# Minibinder design against a Bacillota phosphoesterase

The target was a phosphoesterase from Bacillota.

Target sequence: MRVLVISDTHKKHENLKVVLERVSPVDLVIHLGDAEGYEDYIGELCGCPLEIVAGNNDFFSSLPREKEIMAGNYRVFMTHGHYYYVGSGIEDLKREALARGADVAMFGHTHIPLIEYGDGIVVMNPGSISYPRQEGKRPSYILMDIDKKGVAHYEIEYL

Starting binder: GPMSPEERESLRALLAKIRETEAQIVAVSDRLRAQARSPDAGSPRGREQMEQDKRRLKELNALFDWYEDALDAWQASQ

All structures and binding outcomes here were computed rather than measured.

## The His109 and Asn56 contacts

Variant 1 combined E22Q and F64M, and its predicted effect on binding was strongly unfavorable. The binder's Glu22 had hydrogen-bonded to target His109 and the backbone of Val86 and Gly87, while its Phe64 lay against Gly87 and His109. The variant could not be placed reliably, perhaps because both changes disturbed the same patch.

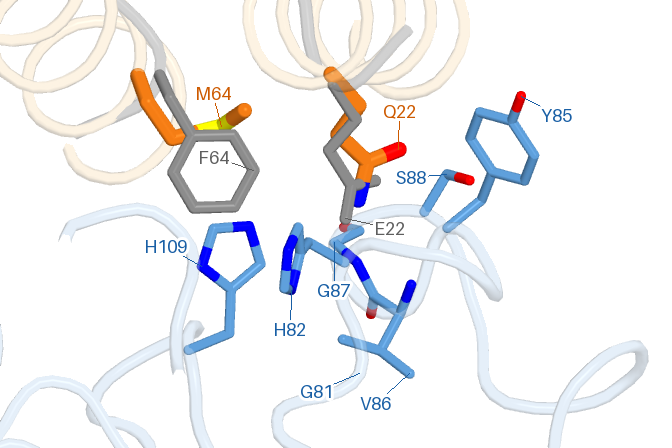
E22Q and F64M laid onto the earlier pose, with old side chains gray, new ones orange and target residues, including Val86, Gly87 and His109, blue. In every panel, a dashed line is a polar contact in that particular model; the text counts only contacts that most of the models share.

With S29G and R33Q, variant 2's modelled grip was far looser than the starting design's. Glycine gave up the serine's hydrogen bond to the backbone of target Asn56. Binder Gln33 bonded to target Arg65 instead of the Asp58 backbone, and the binder shifted. Glycine may also have destabilized the first helix.

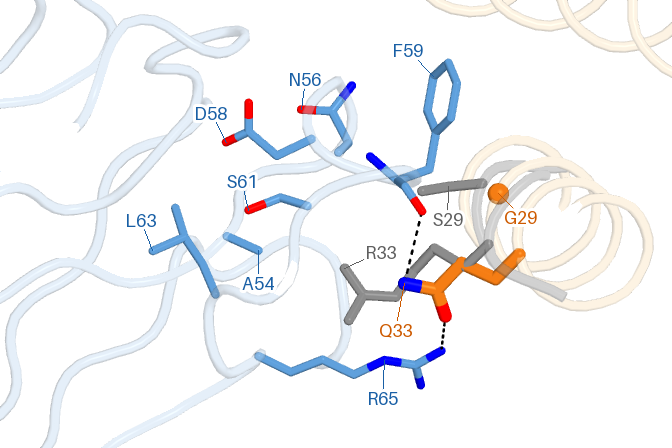
S29G and R33Q beside target Asn56, Asp58, Phe59 and Arg65.

## The Arg133 loop and the tyrosine patch

Introducing A27V, D65A and D72Q in variant 3 gave tighter predicted binding, making it the running best. The binder's second helix lost its salt bridges from Asp65 to target Arg133 and from Asp72 to target Lys137, and Gln72 settled against target Ile112. Binder position 27 made no lasting contact before or after. The new packing, or less crowding of negative charge along the helix, may have outweighed the lost bridges.

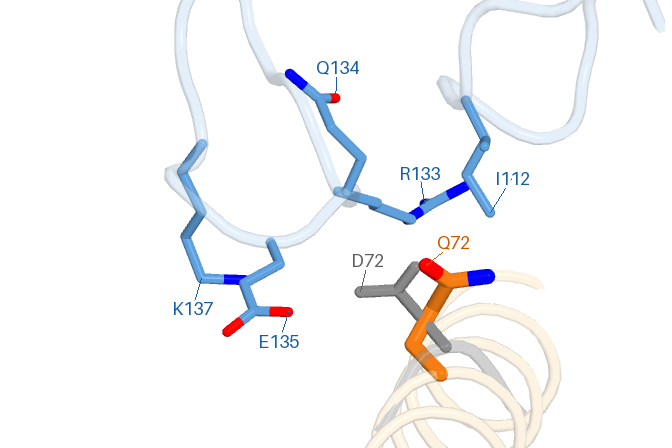
D72Q near target Ile112, Arg133 and Lys137.

Variant 4 added V26I and A36V, and its computed grip tightened. The binder's larger Ile26 kept target His82 and Tyr83 and also reached Tyr85, while its Val36 met target Phe60 as alanine had. Elsewhere, binder Glu22 regained a hydrogen bond to target His109 lost in variant 3, and binder Arg37 gained one to the target's Phe59 backbone. Fuller hydrophobic coverage of the aromatic rings plausibly helped, and this became the running best.

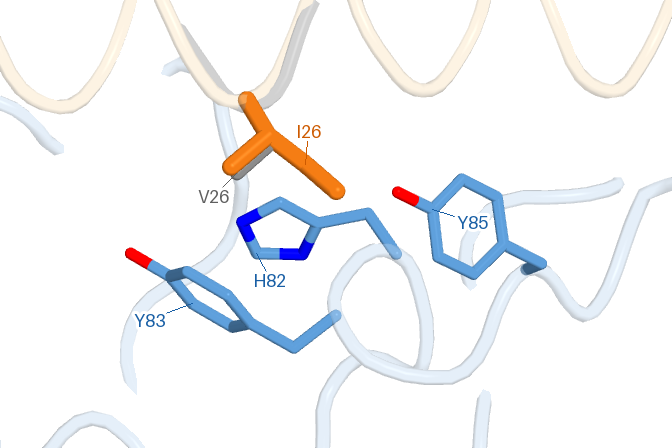
V26I with target His82, Tyr83 and Tyr85.

## Phe59 and the Gly87 helix

For L32E, L71E and Q72R in variant 5, the predicted verdict was much worse binding than the running best. The replaced residues had rested on target Phe59, grazed Gly87 and met Ile112, respectively. No dependable pose emerged, but a carboxylate was probably a poor substitute for leucine beside a phenyl ring.

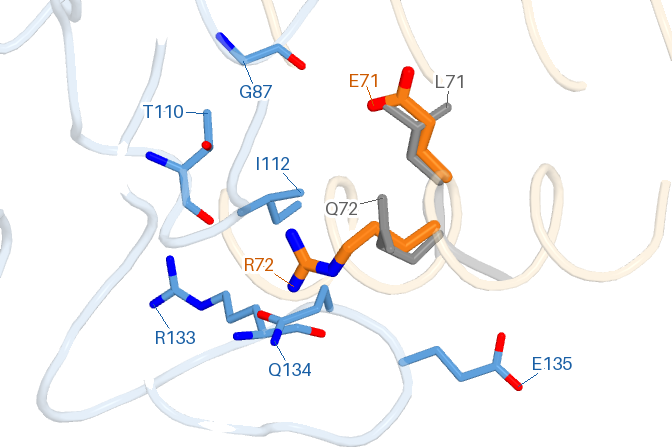
Q72R and L71E laid onto the earlier pose near target Gly87 and Ile112.

Variant 6 carried L32F, A65D and E68H, and its expected affinity fell sharply. Binder Phe32 still met target Phe59, the restored aspartate bridged to target Arg133, and binder His68 added a hydrogen bond to the target's Gly87 backbone and packing against Thr110 and Ile112. Binder Lys54 lost touch with Phe59, but contacts were mostly gained and did not explain so large a drop.

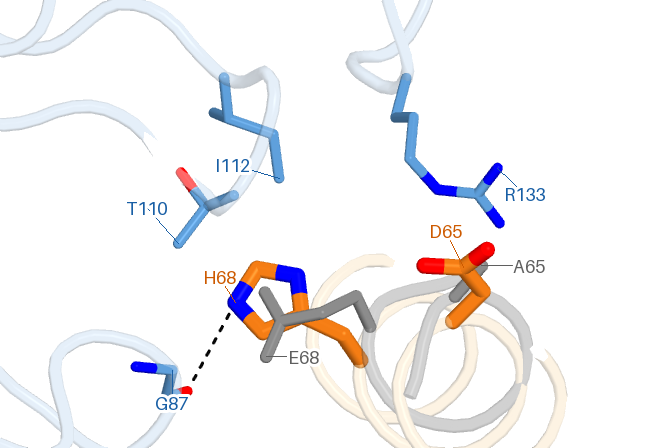
E68H and A65D beside target Gly87, Thr110, Ile112 and Arg133.

L15V, L32Q and A76V, in variant 7, were computed to be highly unfavorable. Binder Leu15 had touched target Ser88, binder Leu32 had covered Phe59, and binder Ala76 had only brushed target Glu135. The new pose was uncertain, though shortening one leucine and making the other polar could have weakened packing at both ends of the interface.

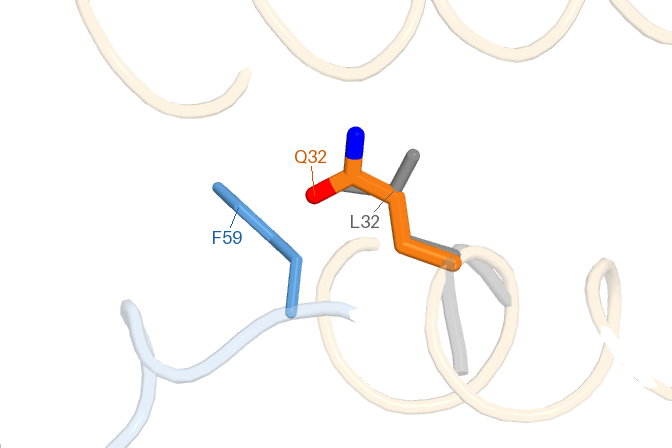
L32Q next to target Phe59.

## The Asp92 salt bridge and the asparagine pair

With R19E, V36I and N61Q, variant 8's predicted hold was much looser than that of the running best. Binder Arg19 had paired with target Asp92, binder Val36 had met Phe60, and binder Asn61 had hydrogen-bonded to target Asn56 and Asn57. No trustworthy complex resulted. Glutamate would be expected to repel Asp92, and glutamine may have been too long for the asparagine pair.

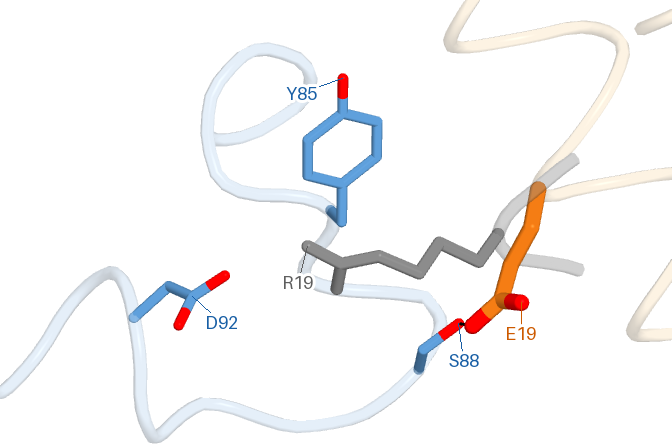
R19E near target Tyr85, Ser88 and Asp92.

Introducing R33S and N61Y in variant 9 produced far weaker modelled binding. The binder's position was unresolved, so only the old contacts offered clues. Serine probably could not reach the target's Asp58 backbone as arginine had, and a bulky tyrosine may not have fitted against target Asn56 and Asn57.

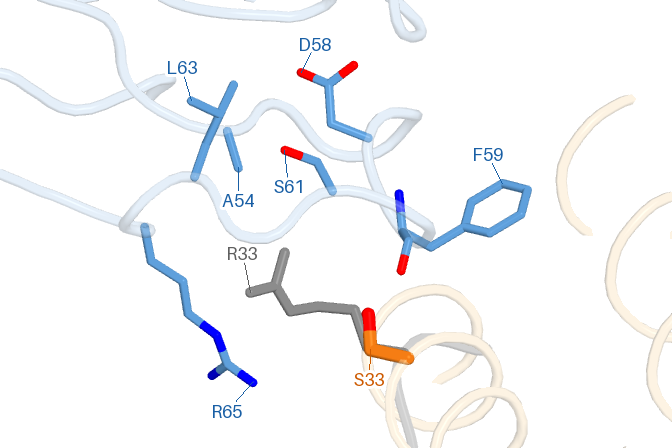
R33S laid onto the earlier pose beside target Asp58, Phe59 and Arg65.

## The backbone around Gly87 and Ser61

The computed grip of variant 10, with E22N and R33F, loosened greatly. The binder's shorter, neutral Asn22 kept target Tyr85 and His109 but bonded to the backbone of His82 instead of Gly87. Binder Phe33 lost the bond to target Asp58 and only skimmed that loop. Gly87 lies at the start of a target helix, where free backbone NH groups may favor a carboxylate.

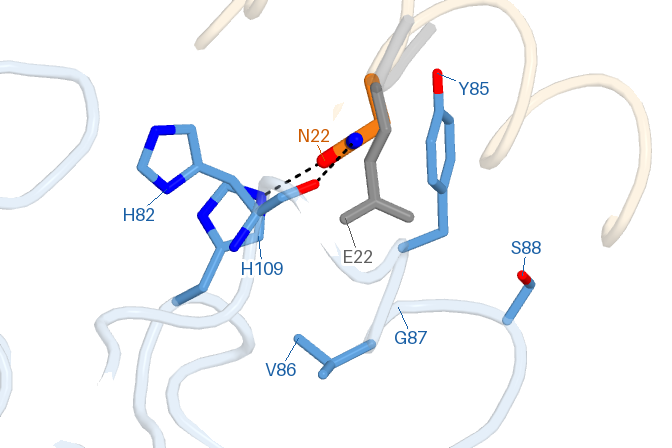
E22N among target His82, Tyr85, Gly87 and His109.

For R37N and L71Q in variant 11, the verdict was worse predicted binding. Binder Arg37 had hydrogen-bonded to the backbone of target Phe59 and Ser61, which asparagine seemed too short to reach. Binder position 71 still only grazed target Gly87, while binder Glu68 lost its packing there.

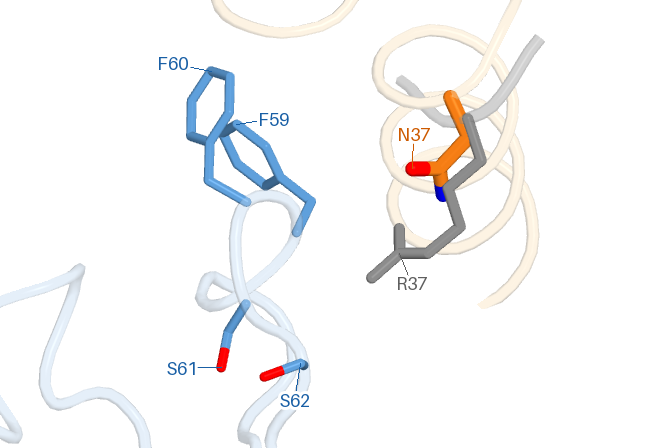
R37N beside target Phe59, Phe60 and Ser61.

With E22L and L32M, variant 12's expected affinity decreased steeply. It had no reliable pose to show whether methionine still covered target Phe59. Leucine's side chain cannot make the glutamate's hydrogen bonds to target Gly87 and His109, a likely contributor.

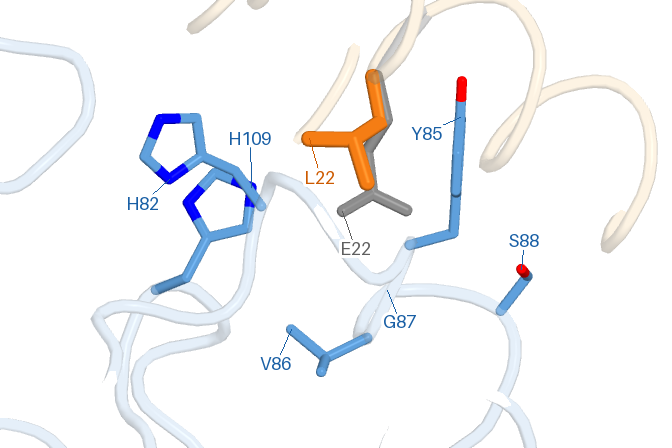
E22L laid onto the earlier pose near target Tyr85, Gly87 and His109.

## The aromatic loops and their edges

R37Q, L57V and Q72K made variant 13 very unfavorable in the prediction. Binder Gln37 lost the arginine's bonds to the target backbone. The new valine and lysine still met target Phe59 and Ile112, respectively, but binder Lys54 slipped off Phe59. A thinner set of contacts around that loop may have been the cost.

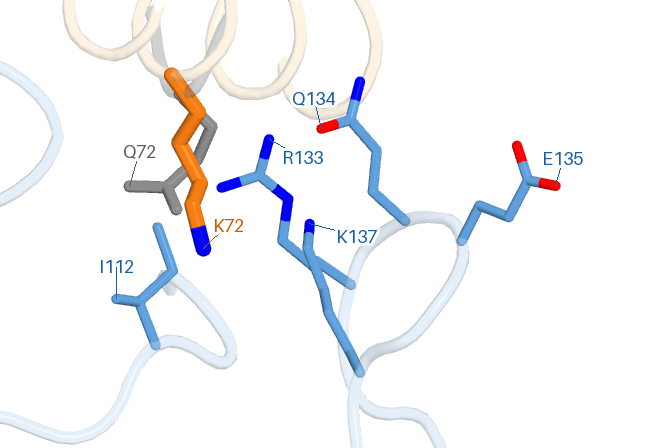
Q72K near target Ile112, Arg133 and Lys137.

With I26Y and R37Y, variant 14's modelled hold was far looser than that of the running best. Binder Tyr26 kept target Tyr83 but lost His82 and Tyr85, and binder Tyr37 merely brushed target Ser61 and Ser62. Hydrogen bonds from binder Glu22 to His109 and binder Asp30 to Tyr83 also vanished, suggesting that the larger rings disturbed the first helix's seating.

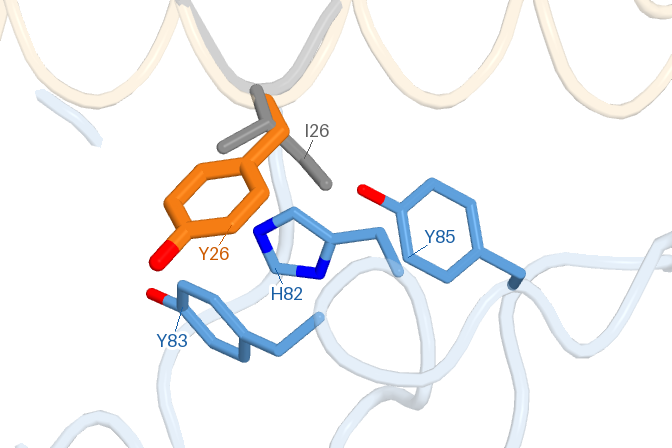
I26Y with target His82, Tyr83 and Tyr85.

Introducing E22M, R37F and N61F in variant 15 gave much weaker predicted binding. The original side chains had hydrogen-bonded to target Gly87 and His109, Phe59 and Ser61, and Asn56 and Asn57, respectively. Their nonpolar replacements could not do so, which may be why no convincing pose appeared.

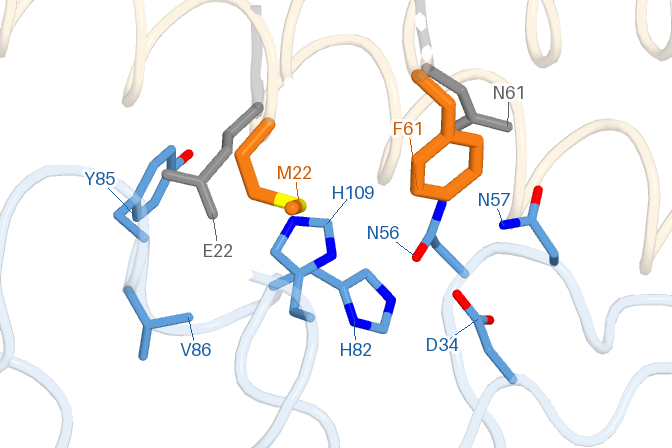
E22M and N61F laid onto the earlier pose near target Asn56, Asn57, Tyr85 and His109.

Variant 16 carried R33F and D69N, and its computed affinity was roughly maintained, leaving the running best in place. Binder Phe33 lay against target Phe59 without the arginine's bond to Asp58, and binder position 69 still only grazed target Arg133 and Lys137. Removing a positive charge near target Arg65 may have offset the lost bond. Because variant 10 shared R33F, this result pointed to E22N as the likelier cause of that decline.

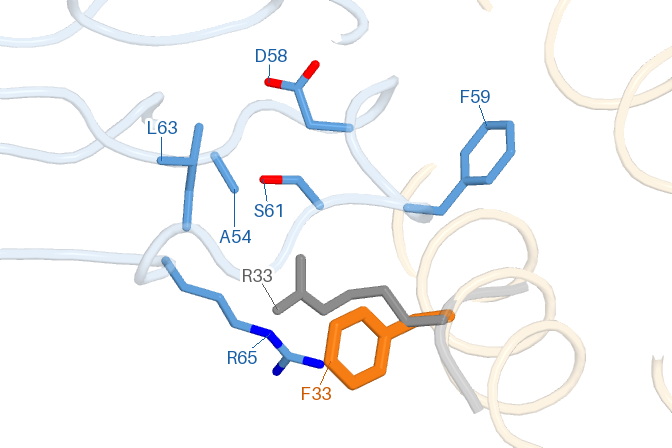
R33F beside target Asp58, Phe59 and Arg65.

## The whole interface

Variant 4 was the best overall, carrying V26I, A27V, A36V, D65A and D72Q. It was predicted to bind far better than the starting design, with a confidently modelled interface.

Final binder: GPMSPEERESLRALLAKIRETEAQIIVVSDRLRAQVRSPDAGSPRGREQMEQDKRRLKELNALFAWYEDALQAWQASQ

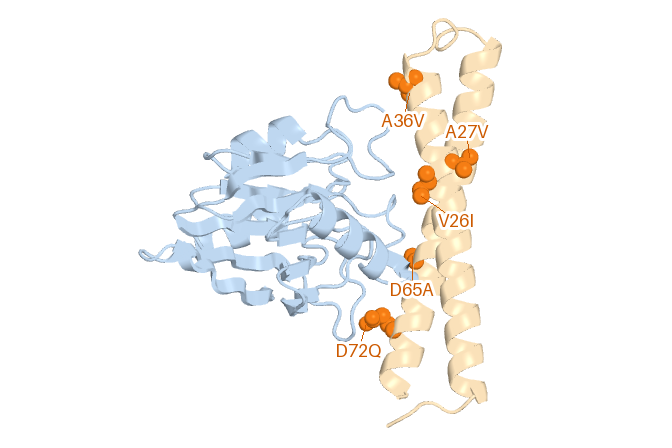
The final complex, with the target pale blue, the binder pale orange and side chains that differ from the start as orange spheres.

The predictions favored medium-sized aliphatic side chains against the target's aromatic loops: binder Ile26 against His82, Tyr83 and Tyr85, binder Leu32 and Leu57 against Phe59, and binder Val36 against Phe60. They also favored keeping the binder's polar anchors: Glu22 for target Gly87 and His109, Ser29 and Asn61 for the target's Asn56 region, Arg37 for the target backbone at Phe59 and Ser61, and Arg19 for target Asp92. Binder positions 65 and 72 did well as neutral alanine and glutamine, and position 33 could accept phenylalanine.

The predictions argued against replacing binder Glu22, Leu32, Arg37 or Asn61, since every variant that did so fared worse, even with a similar side chain. Tyrosine at binder position 26 and an acid facing target Asp92 also looked best avoided. Changes always came in groups, so each of these single-position preferences remained an inference.